# Side-chain replacements in an antibody Fv against a DUF4440 protein

The target is a DUF4440 domain-containing protein from Erysipelotrichales.

Target sequence: MYNTLLQLEKDFFKISKITDIIWLNDTLHDDFKEIGSSGLVFNKQDTMKALSSLKSNKEIAIYNFEFLNLKLDCWMVHYVTKDKNEMTYRTSIWLKEDRLKIIFHQATKLNGQHTLNES

Starting Fv, with heavy (HC) and light (LC) chains each numbered sequentially: VH: QVQLVQSGAEVKKPGSSVKVSCKASGGSILIYLVSWVRQAPGQGLEWMGWIFLLKDLTNYAQKFQGRVIITADESSNTAYMELNSLKSEDTAVYYCAKSDVPLSFLSDYDPYGGFDIWGQGTMVTVSS VL: DIVLTQTPLSLPVSLGDQASISCRSSQSLVDSFGDNYLHWYLQKPGQSPKLLIYKASNRFSGVPDRFSGSGSGTDFTLKISRVEAEDLGVYFCSQSLNGSSITFGAGTKLELK

Predicted starting complex, target first:
Amino acid sequence: MYNTLLQLEKDFFKISKITDIIWLNDTLHDDFKEIGSSGLVFNKQDTMKALSSLKSNKEIAIYNFEFLNLKLDCWMVHYVTKDKNEMTYRTSIWLKEDRLKIIFHQATKLNGQHTLNES
Amino acid sequence: QVQLVQSGAEVKKPGSSVKVSCKASGGSILIYLVSWVRQAPGQGLEWMGWIFLLKDLTNYAQKFQGRVIITADESSNTAYMELNSLKSEDTAVYYCAKSDVPLSFLSDYDPYGGFDIWGQGTMVTVSS
Amino acid sequence: DIVLTQTPLSLPVSLGDQASISCRSSQSLVDSFGDNYLHWYLQKPGQSPKLLIYKASNRFSGVPDRFSGSGSGTDFTLKISRVEAEDLGVYFCSQSLNGSSITFGAGTKLELK
């Protein structure tokens, strides 16, 4: 499960995956919601429209990846991403239905110094 | 690679309205925060407002609230600024500009990171 | 509105000089994460403004490393280590802290002696 969820989170930073409308539609839960570190809130439709409009994505590495099984077929993940000078703490909730679907993602800017172990 | 191309210069009478267009290429107007900024001859820069079309959000500077209407059209990839009840002090170059390009669907969209791409400007002259 | 005060308003230089431009804000421009929402632009005659520095100290893509920004809170500085002819024009600072009230300084004209 760890490697599966880690790879799914990595895939959301890959332009080839996030511009695949079929993959996006199948991987985003219908009730999906994300909150960026800007405080803006996006639903599934917003996210699909935004991602399908991208021509490139930022280079990003995942650090300190953790997961917690909340209950049957429900996981919460936590990790840190870093690009250039900005670190972001991220939380997602994944559900297993016919396949794994992300239902929630939230990004929070980190300040101060943090120990990073690449995942 | 992203470019913003604005409509041509306009001469208007006091009391009329003007609508300036700003067409994006090399990217989608949907995911930009598009601002309008004006500059009177020999003067500094004055922010008028912005639109974020993806969420149908607009925000206007208090000075222009009630006189300015900012819209955008996804199919034409074009933003618009309409200024009503024109006066001679509205004579200026009007710029569209975009801030922060969204990085990903899970990205930290930061609409306040500065105006990285500007249109060429549209001169609007208000005279009787 | 947050007022930005630039000094000097005119800065005569010789090519090769170091130049320093100040921008002071009526309110702190730092957010709760430590980012300073102060930006610098150069406008050459007859041209649109161009972004030089964003969030106080980050050089925008393609901007020469002779440009540097510093400062935090209410006091910010743009420095040019060796002025070149292409650097002449008007420099503006701008703040975007809240996004609902974006403002600009009055400008600093960098010109030859």

All structures and binding effects described here are computed predictions, not experimental measurements.

## Trial 1: HC Tyr109 to Asp and LC Phe33 to Tyr

For HC Tyr109 to Asp in CDR-H3 with LC Phe33 to Tyr in CDR-L1, the model expects binding to hold. HC Tyr109 has no stable partner, whereas the aspartate forms a salt bridge with target Lys58, perhaps offset by repulsion from nearby target Asp83. Either ring at LC position 33 rests against target Lys109. The starting design is retained.

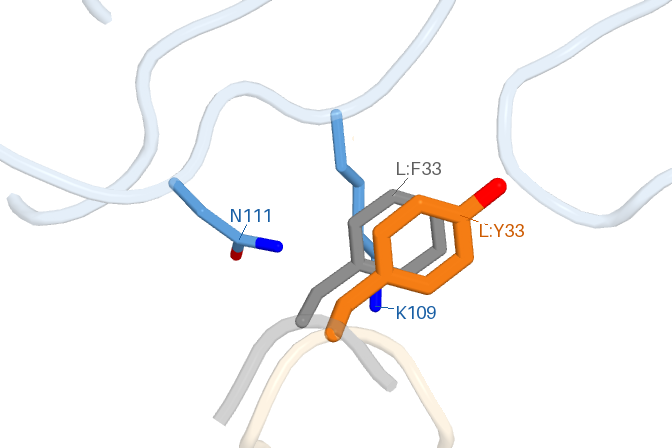
LC Phe33 to Tyr beside target Lys109 and Asn111, with the old side chain gray, the new one orange and target residues blue. In every panel, a dashed line is a polar contact in that particular model; a bond that most other predictions lack is treated as absent in the text.

## Trial 2: HC Leu106 to Ile and LC Tyr37 to Ile

Versus the best design so far, the variant with HC Leu106 to Ile and LC Tyr37 to Ile is probably an equally good binder. The CDR-H3 isoleucine finds hydrophobic contacts that leucine lacked, on target Ala50, Leu51 and Leu54. However, its neighbors lose their packing on target Phe32 and Thr88, which may cancel the benefit, and LC position 37 no longer grazes target Lys109. Neither replacement is kept.

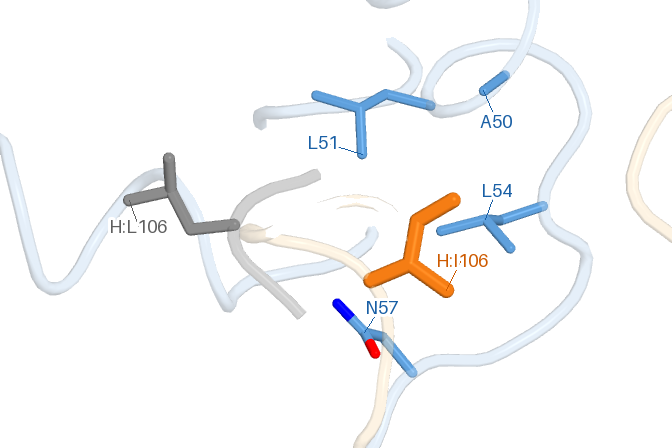
HC Leu106 to Ile near target Ala50, Leu51 and Leu54, with the old binder overlaid on the new pose.

## Trial 3: HC Leu30 to Asp and LC Lys55 to Leu

With HC Leu30 to Asp and LC Lys55 to Leu, predicted recognition of the target is poorer than in the best design so far. The CDR-H1 aspartate adds a salt bridge to target Lys49, but the CDR-L2 leucine gives up one to target Glu86. HC Asp108 also loses its hydrogen bond to target Thr88. These polar losses on the target's strands may outweigh the new ion pair, and the variant is dropped.

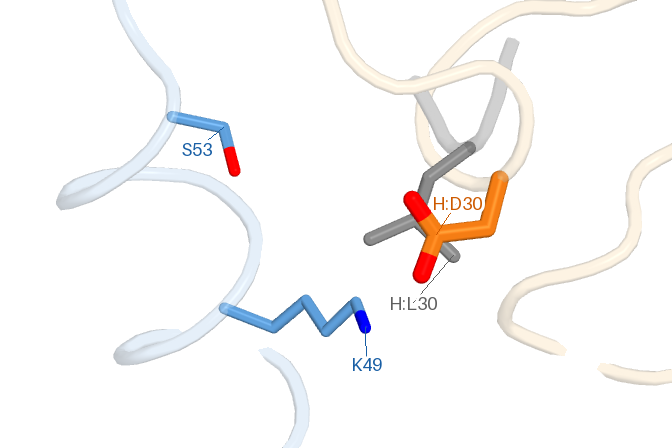
HC Leu30 to Asp beside target Lys49 and Ser53.

## Trial 4: HC Phe105 to Pro and HC Asp108 to Phe

All told, the variant with HC Phe105 to Pro and HC Asp108 to Phe is predicted to bind about as well as before. The pose shifts: where HC Phe105 met target Phe12, Phe32 and Leu51, proline lies against target Glu34, Ile35, Gly36 and His105. CDR-H3 gains backbone hydrogen bonds to target Glu34, Ser38 and Arg90. In a possibly offsetting loss, HC Phe108 forfeits the aspartate's bonds to target Thr88 and Arg90 and finds no lasting contact. The pair is not adopted.

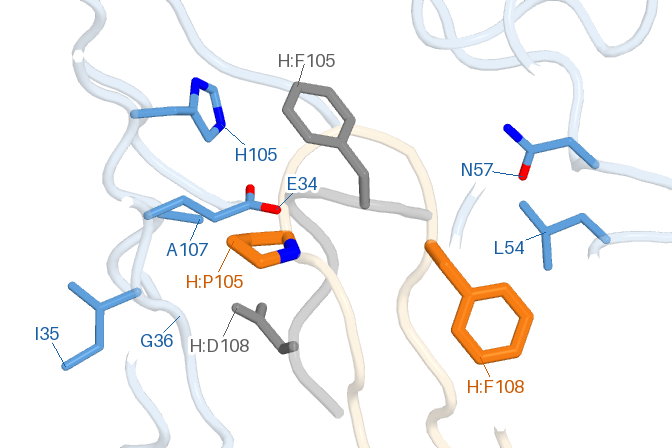
HC Phe105 to Pro and HC Asp108 to Phe with target Glu34, Ile35, Gly36 and His105, the old binder overlaid on the new pose.

## Trial 5: HC Ile31 to Tyr and LC Phe33 to Gln

The predicted outcome of HC Ile31 to Tyr with LC Phe33 to Gln is a large loss of binding. The original residues contact target Ala50 and Lys109, respectively. Tyrosine may be too bulky for the helix face at target Ala50, but the variant cannot be placed reliably, so no contacts establish the cause. Both replacements are discarded.

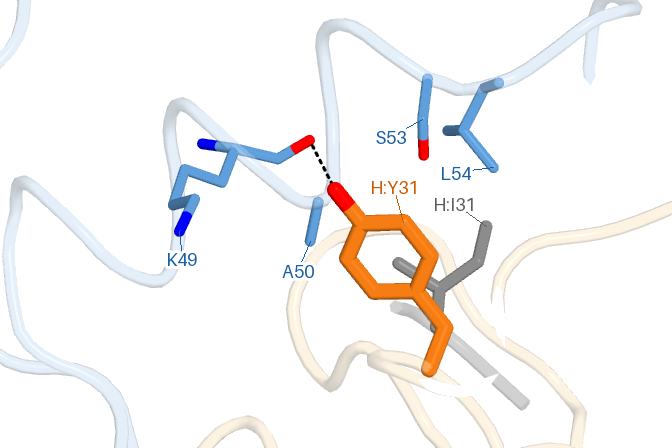
HC Ile31 to Tyr with target Lys49, Ala50, Ser53 and Leu54.

## Trial 6: HC Pro111 to Lys and LC Tyr37 to Phe

With HC Pro111 to Lys and LC Tyr37 to Phe, modelled binding parallels that of the best design so far. The CDR-H3 proline only brushes target Ser38, while lysine pairs with target Asp83 but also approaches target Lys58. As in the first trial, this patch of mixed charge seems to offer a new charge little net reward. LC Phe37 makes no persistent contact, and neither replacement is retained.

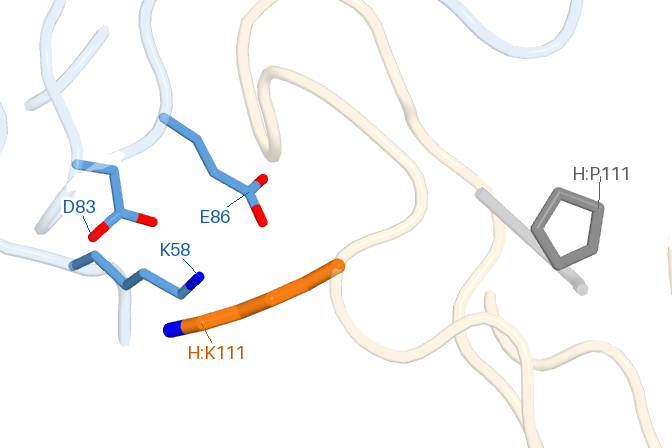
HC Pro111 to Lys near target Lys58, Asp83 and Glu86, with the old binder overlaid on the new pose.

## Trial 7: HC Ile31 to Leu and LC Asn58 to Asp

For HC Ile31 to Leu with LC Asn58 to Asp, the model expects binding to stay level. Leucine keeps the contact with target Ala50 and also reaches target Leu54, suggesting that a similarly sized aliphatic group fits here. In CDR-L2, the aspartate loses only a marginal contact with target Asn85. The starting design stands.

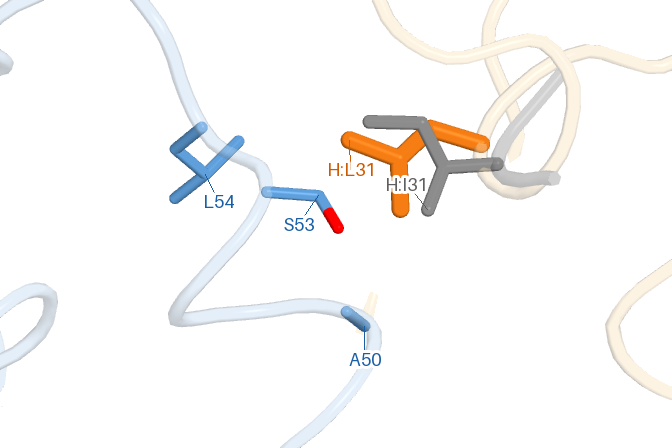
HC Ile31 to Leu beside target Ala50, Ser53 and Leu54.

## Trial 8: HC Ile31 to Pro and HC Leu54 to Trp

Versus the best design so far, the variant with HC Ile31 to Pro and HC Leu54 to Trp is predicted to be much the weaker binder. It has no dependable pose and is set aside. HC Leu54, in CDR-H2, ordinarily sits against target Phe42, Asp46 and Lys49. Tryptophan might crowd that site, or proline might distort CDR-H1 beside target Ala50, but the effects cannot be separated.

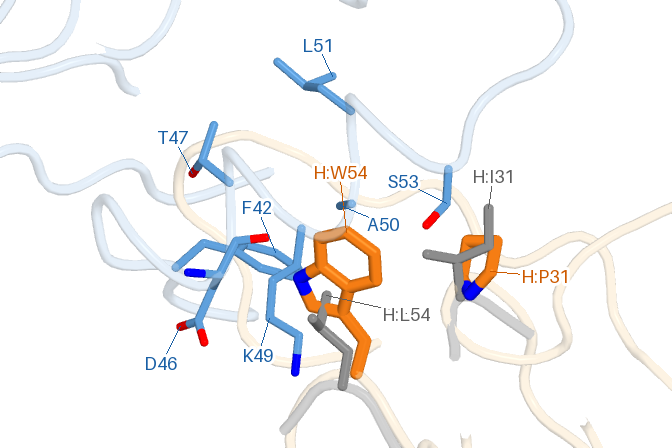
HC Ile31 to Pro and HC Leu54 to Trp, overlaid on the earlier pose, near target Phe42, Asp46, Lys49 and Ala50.

## Trial 9: HC Leu103 to Phe and LC Phe33 to Tyr

With HC Leu103 to Phe and LC Phe33 to Tyr, predicted recognition roughly equals that of the best design so far. Unlike leucine, the CDR-H3 ring settles on target Phe42 and Ala50, while LC Tyr33 stays on target Lys109. Further contacts appear, including a salt bridge from LC Asp31 to that lysine, although HC Phe105 leaves target Phe32. The contacts do not explain the lack of gain, and the pair is not kept.

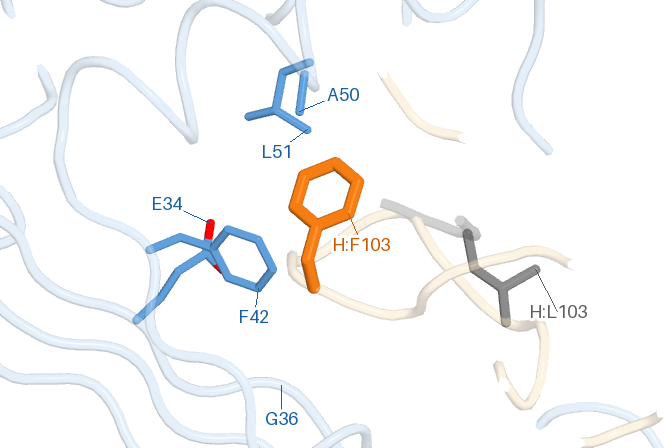
HC Leu103 to Phe near target Phe42, Ala50 and Leu51, with the old binder overlaid on the new pose.

## Trial 10: HC Leu30 to Tyr and HC Phe105 to Tyr

All told, the variant with HC Leu30 to Tyr and HC Phe105 to Tyr is expected to bind more weakly. HC position 30 still leans on target Lys49. HC Tyr105 hydrogen bonds to target Glu9 and His105 and lies among target Phe12, Phe13 and Ile102, but HC Asp108 loses its salt bridge to target Arg90. That loss, or the cost of burying a hydroxyl, may outweigh the new bonds. Neither replacement goes forward.

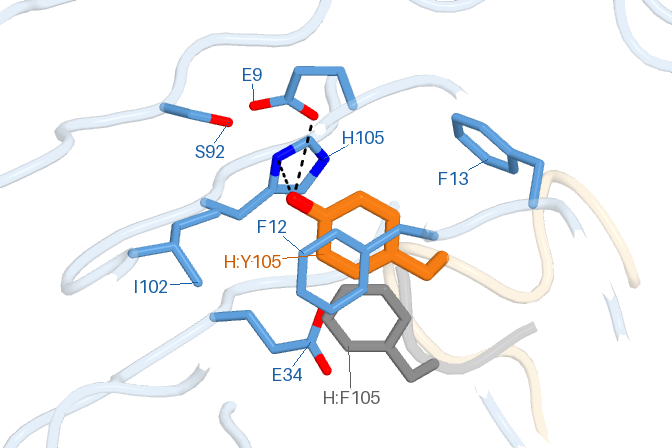
HC Phe105 to Tyr among target Glu9, Phe12, Phe13, Ile102 and His105.

## Trial 11: HC Phe105 to Pro and HC Ser107 to Leu

The computed outcome of HC Phe105 to Pro with HC Ser107 to Leu is a gain in binding. The pose shifts again, setting proline against target Glu34, Ile35, Gly36 and Phe42, with backbone hydrogen bonds from CDR-H3 to target Arg90 and Glu34. Where serine merely skimmed target Lys58, leucine covers target Leu51 and Leu54. Since the same proline brought no net gain in the fourth trial, the added hydrophobic contact or the retention of HC Asp108 may make the difference. Both replacements are carried forward.

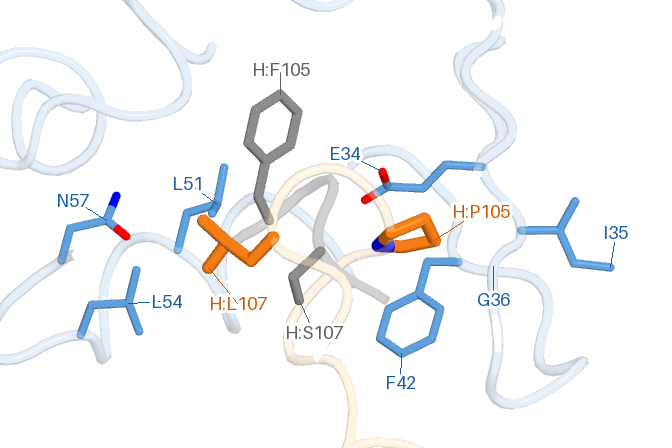
HC Phe105 to Pro and HC Ser107 to Leu with target Glu34, Phe42, Leu51 and Leu54, the old binder overlaid on the new pose.

## Trial 12: HC Leu57 to Ile and HC Tyr109 to Asp

With HC Leu57 to Ile and HC Tyr109 to Asp, modelled binding surpasses that of the best design so far. The residues' own contacts do not explain this: the CDR-H2 isoleucine largely withdraws from target Leu40, and the aspartate loses tyrosine's faint contacts with target Ser37 and Leu54. The effect may be indirect, as HC Leu54 regains target Asp46 and HC Lys55 regains target Phe42, though some CDR-H3 contacts lapse. Both replacements are kept.

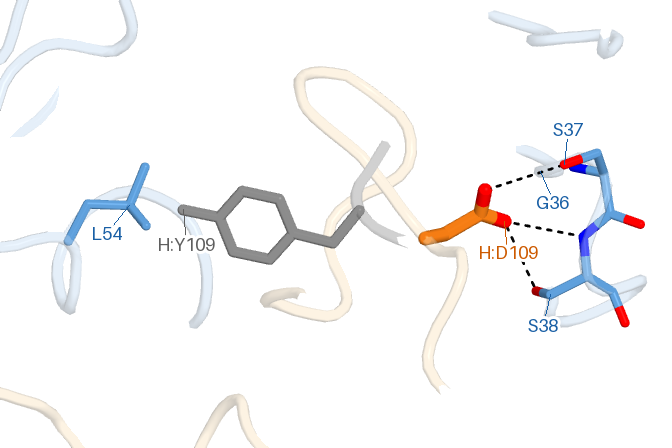
HC Tyr109 to Asp near target Gly36, Ser37, Ser38 and Leu54.

## Trial 13: HC Leu107 to Gly and HC Asp109 to Phe

For HC Leu107 to Gly with HC Asp109 to Phe, the model expects binding to fall. Glycine removes a side chain that by now touches target Phe13, Leu54 and Lys58, and HC Phe109 finds no regular partner. HC Pro105 also leaves target Phe42, and HC Leu106 loses its backbone hydrogen bond to target Arg90. The loop appears to surrender contacts with little in return, and the variant is dropped.

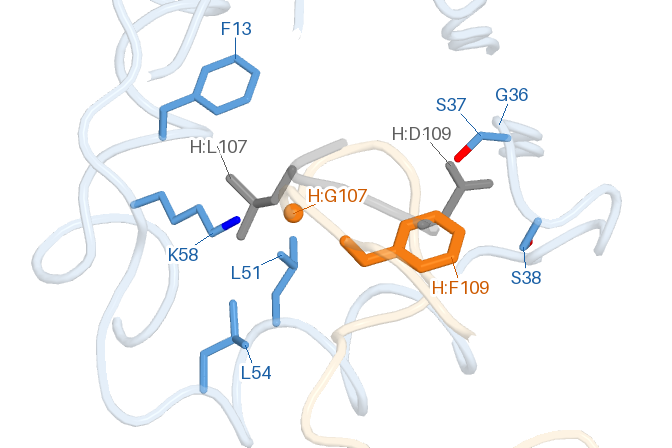
HC Leu107 to Gly and HC Asp109 to Phe with target Phe13, Ser37, Leu51, Leu54 and Lys58.

## Trial 14: HC Leu54 to Arg and HC Asp109 to Tyr

Versus the best design so far, the variant with HC Leu54 to Arg and HC Asp109 to Tyr is predicted to be a far weaker binder. No trustworthy pose emerges. Earlier designs accommodate HC Tyr109, so suspicion falls on the long, charged arginine, which replaces a leucine seated against target Phe42, Asp46 and Ala50. Its effect is not isolated, and both replacements are rejected.

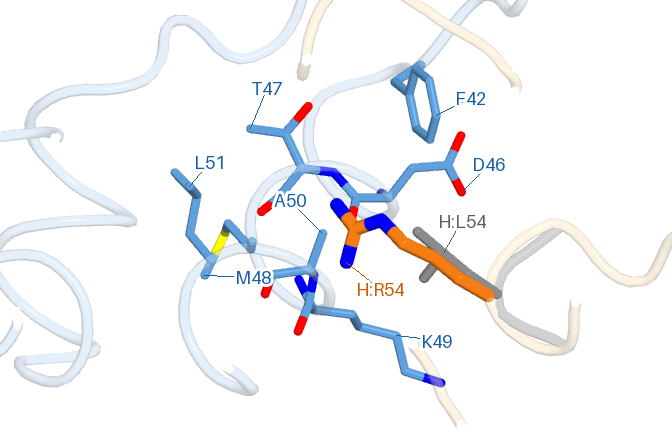
HC Leu54 to Arg, overlaid on the earlier pose, near target Phe42, Asp46, Lys49 and Ala50.

## Trial 15: HC Leu106 to Phe and HC Leu107 to Gly

With HC Leu106 to Phe and HC Leu107 to Gly, predicted recognition improves over the best design so far. Phenylalanine preserves leucine's contacts with target Phe12 and His105 and the backbone hydrogen bond to target Glu34, and extends to target Phe13, Phe32 and Ile102. An aromatic ring thus returns to the hydrophobic pocket once used by HC Phe105. HC Gly107 only grazes target Arg90. Because glycine also features in the unfavorable thirteenth trial, the ring plausibly compensates for it or exploits its flexibility. Both replacements are kept.

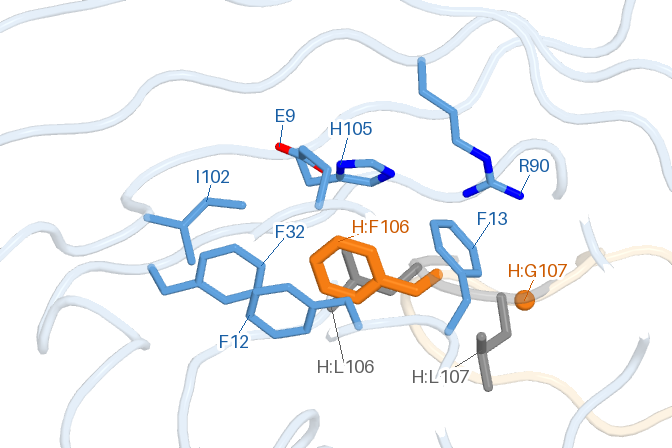
HC Leu106 to Phe and HC Leu107 to Gly with target Phe12, Phe13, Phe32, Arg90, Ile102 and His105.

## The final design and what the target favors

The best design overall carries HC Leu57 to Ile, Phe105 to Pro, Leu106 to Phe, Ser107 to Gly and Tyr109 to Asp, with the LC unchanged. It has a confidently modelled interface and is predicted to bind far better than the start.

Final sequence: VH: QVQLVQSGAEVKKPGSSVKVSCKASGGSILIYLVSWVRQAPGQGLEWMGWIFLLKDITNYAQKFQGRVIITADESSNTAYMELNSLKSEDTAVYYCAKSDVPLSPFGDDDPYGGFDIWGQGTMVTVSS VL: DIVLTQTPLSLPVSLGDQASISCRSSQSLVDSFGDNYLHWYLQKPGQSPKLLIYKASNRFSGVPDRFSGSGSGTDFTLKISRVEAEDLGVYFCSQSLNGSSITFGAGTKLELK

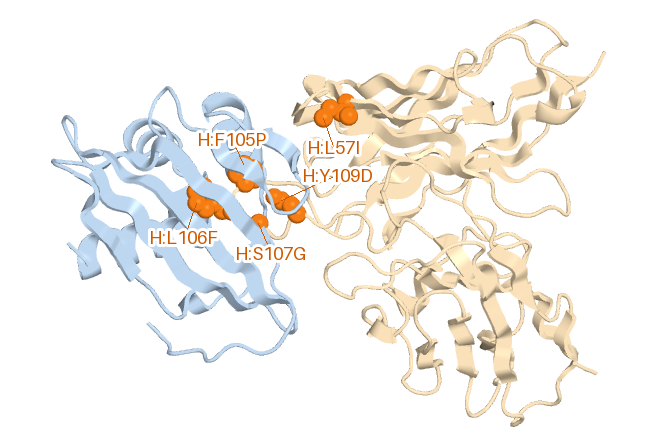
The final complex, with the target pale blue, the binder pale orange and side chains that differ from the start as orange spheres.

The predictions favor a CDR-H3 that places a nonpolar aromatic ring, HC Phe106, among target Phe12, Phe13, Phe32, Ile102 and His105, with its backbone bonded to target Glu34. The ring is flanked by HC Pro105, against target Glu34 and Phe42, and by HC Gly107. In the final pose, HC Asp108 pairs with target Lys58 and Arg90, and HC Asp109 hydrogen bonds to the backbone of target Ser37. Because the replacements arrive in pairs, the support is for this combination rather than any one member.

Around that core, the favored designs keep medium aliphatic side chains at HC positions 31 and 54, against the target helix bearing Asp46 and Ala50, and the ring of HC Phe52 on target Leu40 and Phe42. Complementary charges complete the interface: HC Lys55 and HC Glu74 meet target Asp46 and Lys49, while LC Asp35 and LC Lys55 meet target Lys109 and Glu86. Either phenylalanine or tyrosine appears to suit LC position 33.

The predictions argue most strongly against variants with tyrosine or proline at HC position 31, or tryptophan or arginine at HC position 54. They also discourage giving up established salt bridges for new contacts, and removing CDR-H3 packing without supplying more nearby.